Changing an antibody interface on a Pseudomonas CobW/P47K family protein

The binder covers one helix of its target and the loops and strand edges beside it, a surface that mixes leucines, aromatic rings and glutamates with glycine-containing loops. The target is a cobalamin synthesis protein/P47K protein from Pseudomonas, possibly a single domain of it, and the binder is an antibody Fv. Every structure and outcome here is a model's prediction, and none is a laboratory measurement.

Target: MGWRWHPSQQFDLQRVLHWLEGMAWRRAKVVIHSEGGWYSGNVLEGAPLAWQISEWRQDSRLELIFSAPHDVDTLQAQMAGCLA

Starting design: VH: EVQLVQSGAEVKKPGASVKVSCKASGYTSPYAAFHWVRQAPGQGLEWMGRINHDPSLTNYAQKFQGRVTMTRDTSISTAYMELSRLRSDDTAVYYCARYSLFYWGQGTLVTVSS VL: QSVLTQPPSVSEAPRQRVTISCSGSSSFSEKTLLHWYQQLPGKAPKLLIYYDIHRPAGVSDRFSGSKSGTSASLAISGLQSEDEADYYCAAVDDSLDAWVFGGGTKLTVL

In silico complex, binder last:
Amino acid sequence: MGWRWHPSQQFDLQRVLHWLEGMAWRRAKVVIHSEGGWYSGNVLEGAPLAWQISEWRQDSRLELIFSAPHDVDTLQAQMAGCLA
Amino acid sequence: EVQLVQSGAEVKKPGASVKVSCKASGYTSPYAAFHWVRQAPGQGLEWMGRINHDPSLTNYAQKFQGRVTMTRDTSISTAYMELSRLRSDDTAVYYCARYSLFYWGQGTLVTVSS
Amino acid sequence: QSVLTQPPSVSEAPRQRVTISCSGSSSFSEKTLLHWYQQLPGKAPKLLIYYDIHRPAGVSDRFSGSKSGTSASLAISGLQSEDEADYYCAAVDDSLDAWVFGGGTKLTVL
Repeated sequence: MGWRWHPSQQFDLQRVLHWLEGMAWRRAKVVIHSEGGWYSGNVLEGAPLAWQISEWRQDSRLELIFSAPHDVDTLQAQMAGCLA
Repeated sequence: EVQLVQSGAEVKKPGASVKVSCKASGYTSPYAAFHWVRQAPGQGLEWMGRINHDPSLTNYAQKFQGRVTMTRDTSISTAYMELSRLRSDDTAVYYCARYSLFYWGQGTLVTVSS
Repeated sequence: QSVLTQPPSVSEAPRQRVTISCSGSSSFSEKTLLHWYQQLPGKAPKLLIYYDIHRPAGVSDRFSGSKSGTSASLAISGLQSEDEADYYCAAVDDSLDAWVFGGGTKLTVL
């Protein structure tokens, strides 16, 4: 599952962290524009969600892989709830 | 806010085991990991490991492999850290933490003395 | 051993500014993001700065973080006696899949 947001939209990084840490995804691939910069993560289930400074500038994007079906509209609404 | 409340102080003899609990309350998720960090008197912070929602994804720091066991009971939002074959240099305050170490418990003093 | 290096102590006069450094070994890059913690005597660590520069709600803007290359810094302005504490940096070491703490810096306000 994947989503993209316009680069002008900024996320609250703490809210994104808490949202992702509270889910059972198998893999998360993320690029987030927030106040203070662009951050990325590419994390397998079980590893700490460690962000890095990203050189990407085109869009914010999220790709989640789950072991079970998830409602796409619910996930998109939850991520939109993390906008600053 | 996430709150983490730990079990009370313990005094143990060398060779014994100790089991410290950490109960999460407030906004909590059954999927978020619990981390354990300890601090010996006058020393720095030392990460011991974490337990994920799936216990097979648990990761222990190499120093504690074979002596530490981390478990959790999701029904009561509680994690446990058990350290076995205690020695005097295991005397420390033991902290639990969650959400990439944003939230910390109050700490549990474990004293190991003969 | 810790791969995050901090000075063991710093001191400065009240109302002045102090900076505490944190530099990582080869396991960390200039893209690695750090947290900073304050630990008052007898208390649990308190998060001051997350991901190099961000302050959680309730943390005074006297605390700020910055990074240059692989060296991160915590700055404390308008020093007060209640700022006397130990300060720790922390980061994830991806190769160990583990959190690593700096050795800590004791701040004295003279």

Numbering runs sequentially along each chain, not by an antibody scheme. Residues marked heavy-chain or light-chain are the binder's, and unmarked ones are the target's. Each trial is made on the current lead, initially the starting design, and compared with it.

Trial 1. Heavy-chain S29I + light-chain L33M. The serine, in CDR-H1, lies against the target's Gly22 and hydrogen-bonds to its backbone, while the leucine, in CDR-L1, touches Tyr39, Trp51, Gln52 and Ile53. Predicted binding is far weaker, and both changes are dropped. The model cannot place the binder reliably. Isoleucine lacks the serine's hydroxyl, but either change could be responsible.

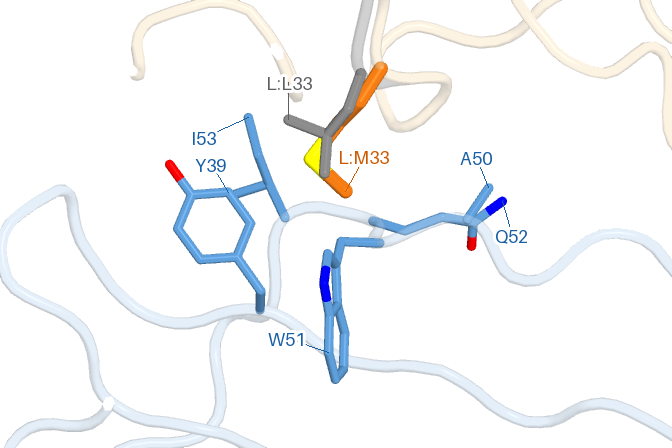
Light-chain L33M near the target's Tyr39, Trp51, Gln52 and Ile53, with the old side chain gray, the new one orange and target residues blue. Throughout, dashed lines are the polar contacts of just the one model drawn; some don't hold up in repeat predictions, and the text doesn't count them.

Trial 2. Heavy-chain S29H + light-chain D52E. The serine bonds to Gly22, and the CDR-L2 aspartate only grazes Ile53. The pair is far inferior by the score and is not kept. The binding mode is too uncertain to read, though a ring may fit poorly so close to the target's backbone.

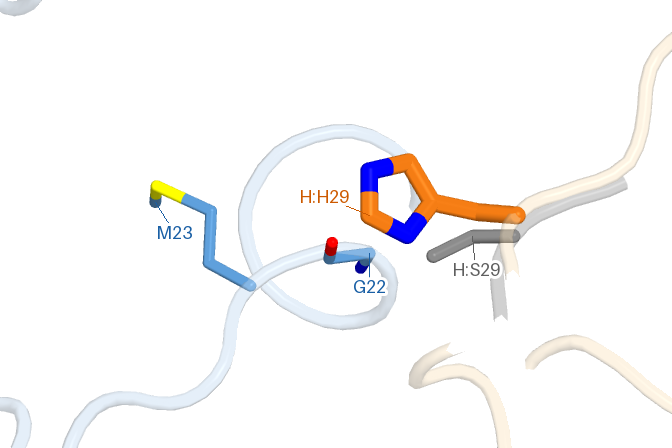
Heavy-chain S29H beside the target's Gly22 and Met23.

Trial 3. Heavy-chain S29Y + F102Y. The serine sits on Gly22, and the CDR-H3 phenylalanine rests on Gln14, Leu17 and His18 of the helix. Predicted binding is much weaker, so the starting design stays. Again no dependable complex emerges. Every replacement of heavy-chain Ser29 so far is bulkier, which suggests a tight site, but each comes with a second change.

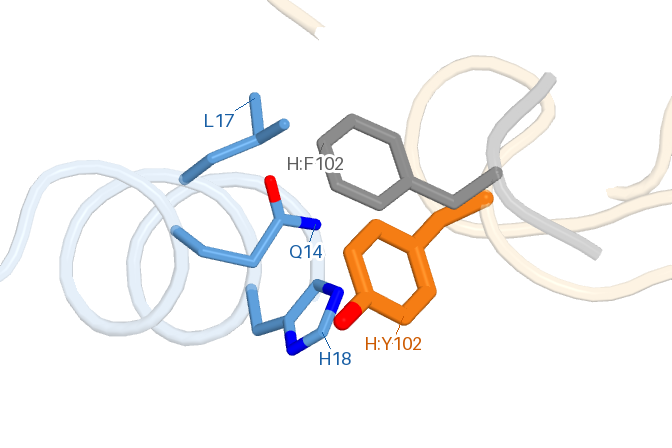
Heavy-chain F102Y with the target's Gln14, Leu17 and His18.

Trial 4. Light-chain D52N + D94T. The first aspartate brushes Ile53, and the second, in CDR-L3, brushes Ala50 and Gln52. Predicted binding is stronger, and this becomes the current lead. The new residues remain marginal, and contacts elsewhere are both gained and lost, so they do not explain the result. Shedding negative charge may suit a surface bearing several glutamates.

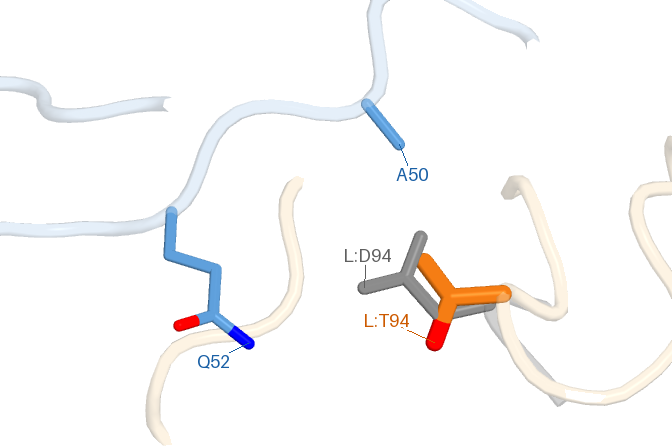
Light-chain D94T near the target's Ala50 and Gln52.

Trial 5. Light-chain D97Q. In the current lead, this CDR-L3 aspartate touches Pro48. The variant is superior by the score and is carried forward. Glutamine covers Ala47 as well as Pro48, although heavy-chain Ser100 loses a backbone hydrogen bond to Glu21. A longer side chain with no negative charge probably lies more comfortably on this nonpolar stretch of loop.

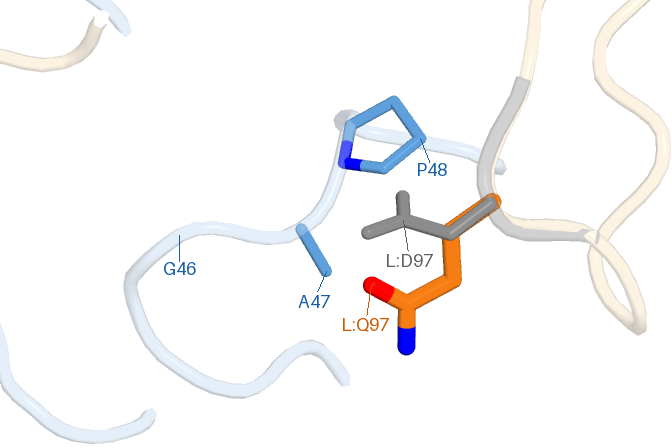
Light-chain D97Q by the target's Gly46, Ala47 and Pro48.

Trial 6. Heavy-chain Y31D + Y99F. The CDR-H1 tyrosine spans Gly22, Met23 and Ala24, and the CDR-H3 tyrosine lies on His18 and Glu21. Predicted binding is far weaker, and the lead stands. Phenylalanine keeps both partners, whereas aspartate loses Gly22. Trading a broad ring for a charge on a nonpolar patch is a plausible cost, though the missing hydroxyl at heavy-chain 99 may also matter.

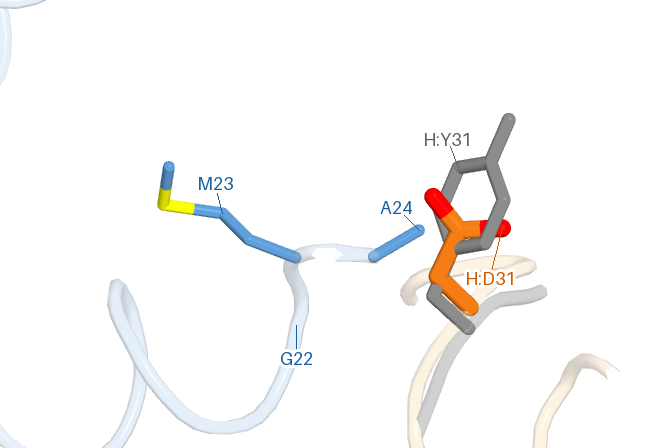
Heavy-chain Y31D against the target's Gly22, Met23 and Ala24.

Trial 7. Heavy-chain Y99A + Y103I. In CDR-H3, the first tyrosine covers His18 and Glu21, while the second hydrogen-bonds to Gln14 and His18 and leans on the latter. By the score this is greatly inferior, and it is discarded. Alanine scarcely reaches Glu21, isoleucine makes no lasting contact, and heavy-chain Phe102 also leaves His18. The helix seems to need this aromatic cover.

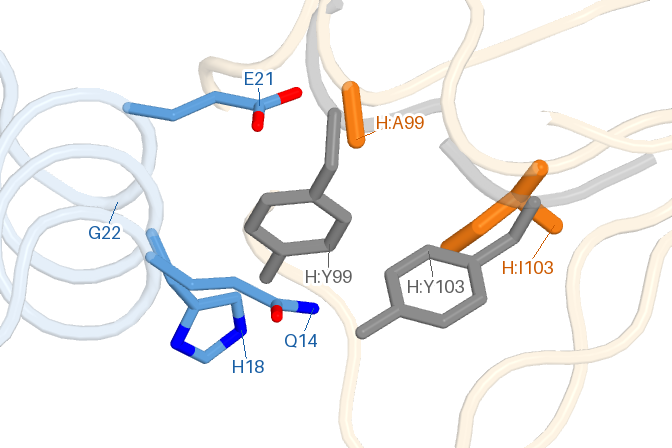
Heavy-chain Y99A + Y103I facing the target's Gln14, His18, Glu21 and Gly22.

Trial 8. Light-chain E30F + Y50M. The CDR-L1 glutamate just reaches Ile53, and the framework tyrosine sits against Leu13 and Leu17. Predicted binding is weaker, so neither is kept. Phenylalanine stays peripheral, and methionine touches Leu13 and Gln14 but not Leu17. A flexible chain may cover the leucines less well than a ring, although that change is not isolated.

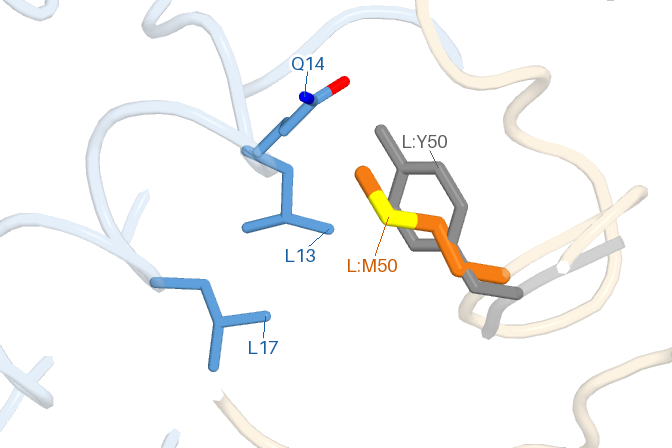
Light-chain Y50M with the target's Leu13, Gln14 and Leu17.

Trial 9. Heavy-chain Y99H + light-chain I53S. The tyrosine contacts His18 and Glu21, and the CDR-L2 isoleucine rests on Gly36. The result is far inferior by the score and is set aside. Histidine retains only His18, serine has no stable partner, and light-chain Tyr50 and Tyr51 both lose Leu17. New backbone hydrogen bonds to Glu21 apparently cannot make up for the lost packing.

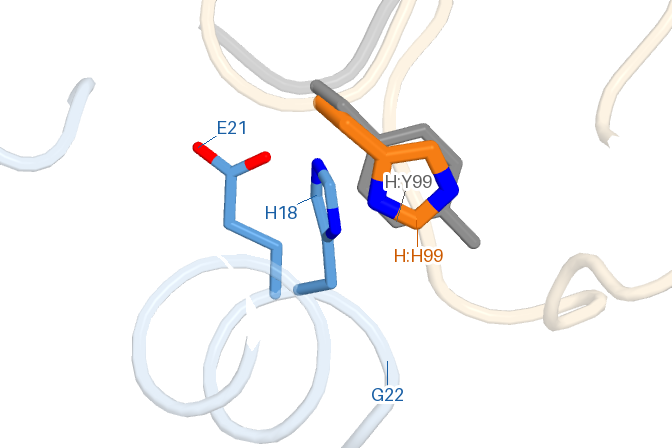
Heavy-chain Y99H near the target's His18, Glu21 and Gly22.

Trial 10. Light-chain Y51N. This CDR-L2 tyrosine bridges Leu13 and Leu17 on the helix with Tyr39 and Trp51. Predicted binding is weaker, and the tyrosine stays. Asparagine keeps Leu13 and Tyr39 but misses Leu17 and Trp51, so it is probably too small or too polar for this hydrophobic patch.

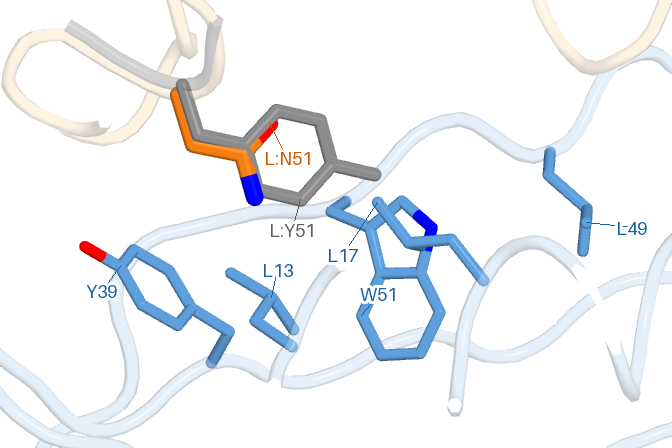
Light-chain Y51N among the target's Leu13, Leu17, Tyr39, Leu49 and Trp51.

Trial 11. Light-chain Y51V. The tyrosine being replaced again touches Leu13, Leu17, Tyr39 and Trp51. Valine is inferior by the score, leaving the lead unchanged. It loses the same partners as asparagine, which suggests that nonpolar character is not enough without the ring's reach.

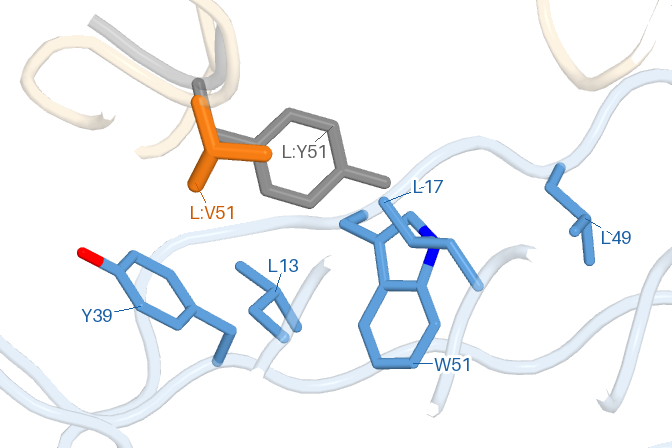
Light-chain Y51V among the target's Leu13, Leu17, Tyr39, Leu49 and Trp51.

Trial 12. Heavy-chain N52H + light-chain L33P. The CDR-H2 asparagine touches Gly46, and the leucine contacts Tyr39, Trp51, Gln52 and Ile53. Predicted binding is stronger, and the pair joins the current lead. Histidine adds a hydrogen bond to the Gly46 backbone. Proline keeps only Trp51 and Gln52, but light-chain Tyr51 now bonds through its own backbone to Tyr39 and also to the backbone of Trp51. The compact proline may let that tyrosine settle in, though the credit cannot be divided.

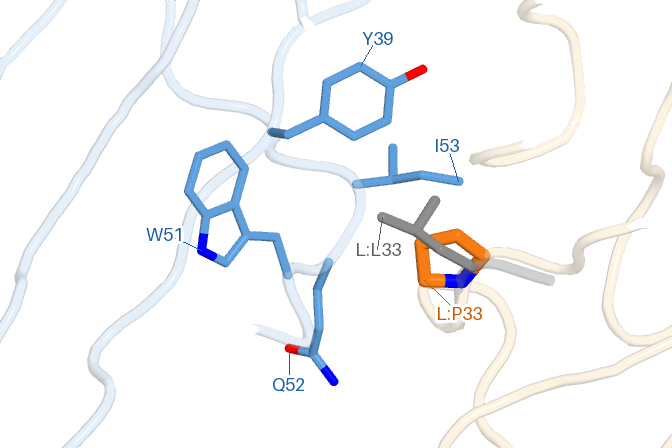
Light-chain L33P beside the target's Tyr39, Trp51, Gln52 and Ile53.

Trial 13. Heavy-chain L57F. This CDR-H2 leucine lies on Glu45 and Gly46. Predicted binding is about the same, and leucine is retained. Phenylalanine has the same partners, while heavy-chain His52 loses its bond to Gly46 and heavy-chain Asp54 nears the like-charged Glu45. Extra bulk seems to buy nothing here.

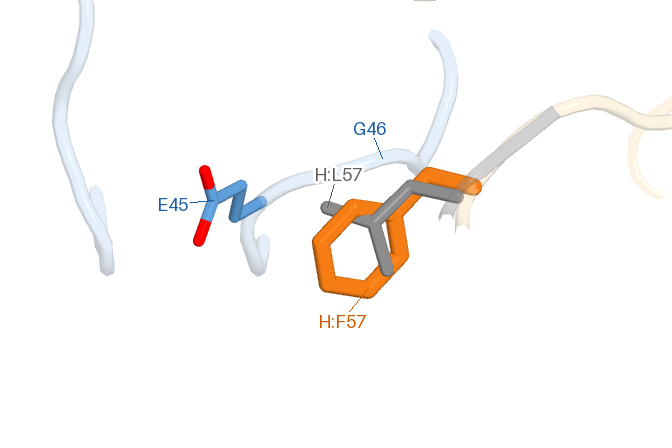
Heavy-chain L57F with the target's Glu45 and Gly46.

Trial 14. Light-chain K31I + P33L. In CDR-L1, the lysine touches Gln52 and pairs backbone to backbone with Ile53, while the proline contacts Trp51 and Gln52. The combination is inferior by the score and is dropped. Isoleucine has no persistent contact, hinting that the loop shifts. Leucine regains Tyr39 and Ile53, but light-chain Tyr51 loses the bonds that appeared in trial 12. That fits a helpful role for proline without proving one.

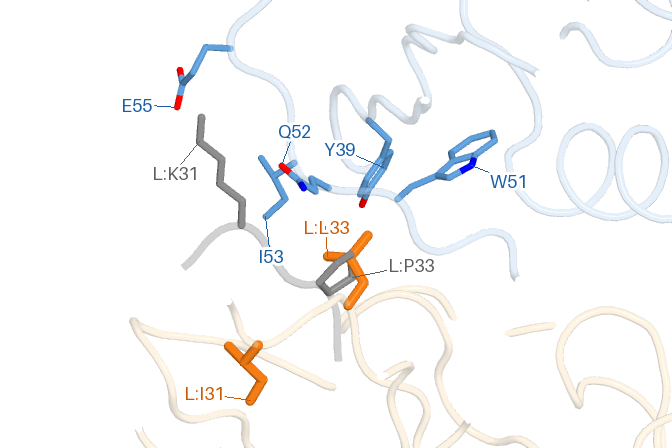
Light-chain K31I + P33L along the target's Tyr39, Trp51, Gln52, Ile53 and Glu55.

Trial 15. Heavy-chain S100Y + light-chain Y51I. The CDR-H3 serine hydrogen-bonds to Glu21. The tyrosine touches Leu13, Leu17, Tyr39 and Trp51, with hydrogen bonds to Tyr39 and the backbones of Leu49 and Trp51. Predicted binding is far weaker, and the lead holds. Isoleucine keeps only packing against Tyr39 and Trp51. The new heavy-chain tyrosine reaches Leu17, Glu21, Leu49 and Trp51 and bonds to the Leu49 backbone, but the Glu21 bond is gone, and heavy-chain Tyr31 and His52 leave Gly22 and Gly46, respectively. Supplying a ring from the other chain may displace the binder.

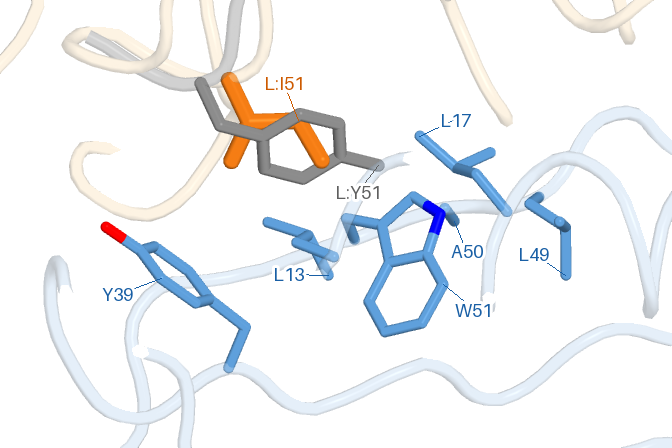
Light-chain Y51I near the target's Leu13, Leu17, Tyr39, Leu49, Ala50 and Trp51.

Trial 16. Heavy-chain R50K + F102K. The CDR-H2 arginine hydrogen-bonds to the Gly46 backbone, and the phenylalanine covers Gln14, Leu17 and His18. By the score the variant is inferior, and it is not adopted. The first lysine preserves the arginine's bond, but the second touches only Gln14. Heavy-chain Tyr103 also loses His18, and heavy-chain His52 its bond to Gly46. Thinner cover on the helix is a likely cause.

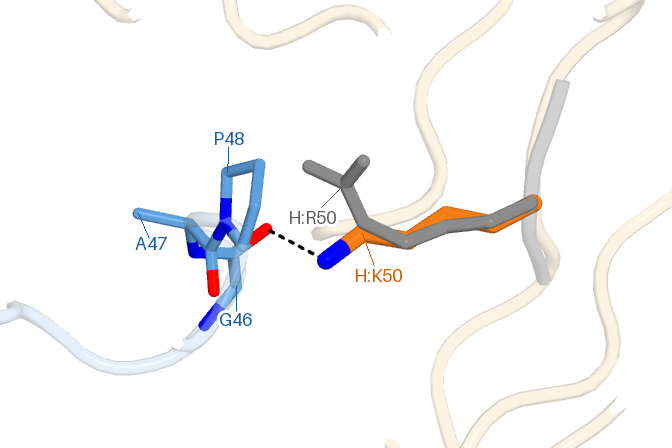
Heavy-chain R50K by the target's Gly46, Ala47 and Pro48.

Trial 17. Light-chain Q97R. The glutamine lies across Ala47 and Pro48. Predicted binding is essentially unchanged, so glutamine remains. Arginine covers the same residues, suggesting that length or the absence of negative charge counts for more here than a positive charge.

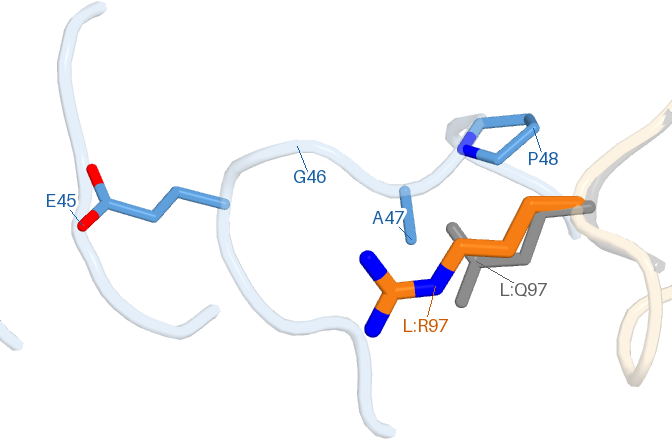
Light-chain Q97R near the target's Glu45, Gly46, Ala47 and Pro48.

The best design is the lead from trial 12, carrying heavy-chain N52H and light-chain L33P + D52N + D94T + D97Q. Its predicted binding is far stronger than the starting design's, and its interface is modelled with confidence.

Final design: VH: EVQLVQSGAEVKKPGASVKVSCKASGYTSPYAAFHWVRQAPGQGLEWMGRIHHDPSLTNYAQKFQGRVTMTRDTSISTAYMELSRLRSDDTAVYYCARYSLFYWGQGTLVTVSS VL: QSVLTQPPSVSEAPRQRVTISCSGSSSFSEKTPLHWYQQLPGKAPKLLIYYNIHRPAGVSDRFSGSKSGTSASLAISGLQSEDEADYYCAAVDTSLQAWVFGGGTKLTVL

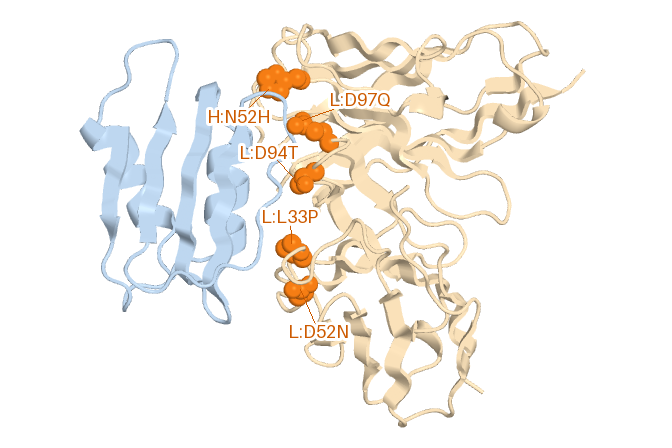
The whole final complex, with the target pale blue, the binder pale orange and side chains that differ from the start as orange spheres.

The predictions favor aromatic cover for this target's helix and the patch beside it. The clearest case is light-chain Tyr51, which spans Leu13, Leu17, Tyr39 and Trp51 and is not matched by asparagine or valine. Paired changes also support rings at light-chain 50 over the leucines, heavy-chain 99, 102 and 103 around His18, and heavy-chain 31 over Gly22 to Ala24, along with small hydrogen-bonding serines at heavy-chain 29 and 100.

Along the target's loops, the predictions favor hydrogen-bond donors at heavy-chain 50 and 52 for the Gly46 backbone, and a long side chain such as glutamine or arginine at light-chain 97 over Ala47 and Pro48. Light-chain Lys31 and Pro33 appear to suit the stretch from Trp51 to Ile53, and neutral residues are preferred to the aspartate pair at light-chain 52 and 94. The modelled results argue against shrinking the central rings, putting charges on nonpolar patches, and crowding the serine sites.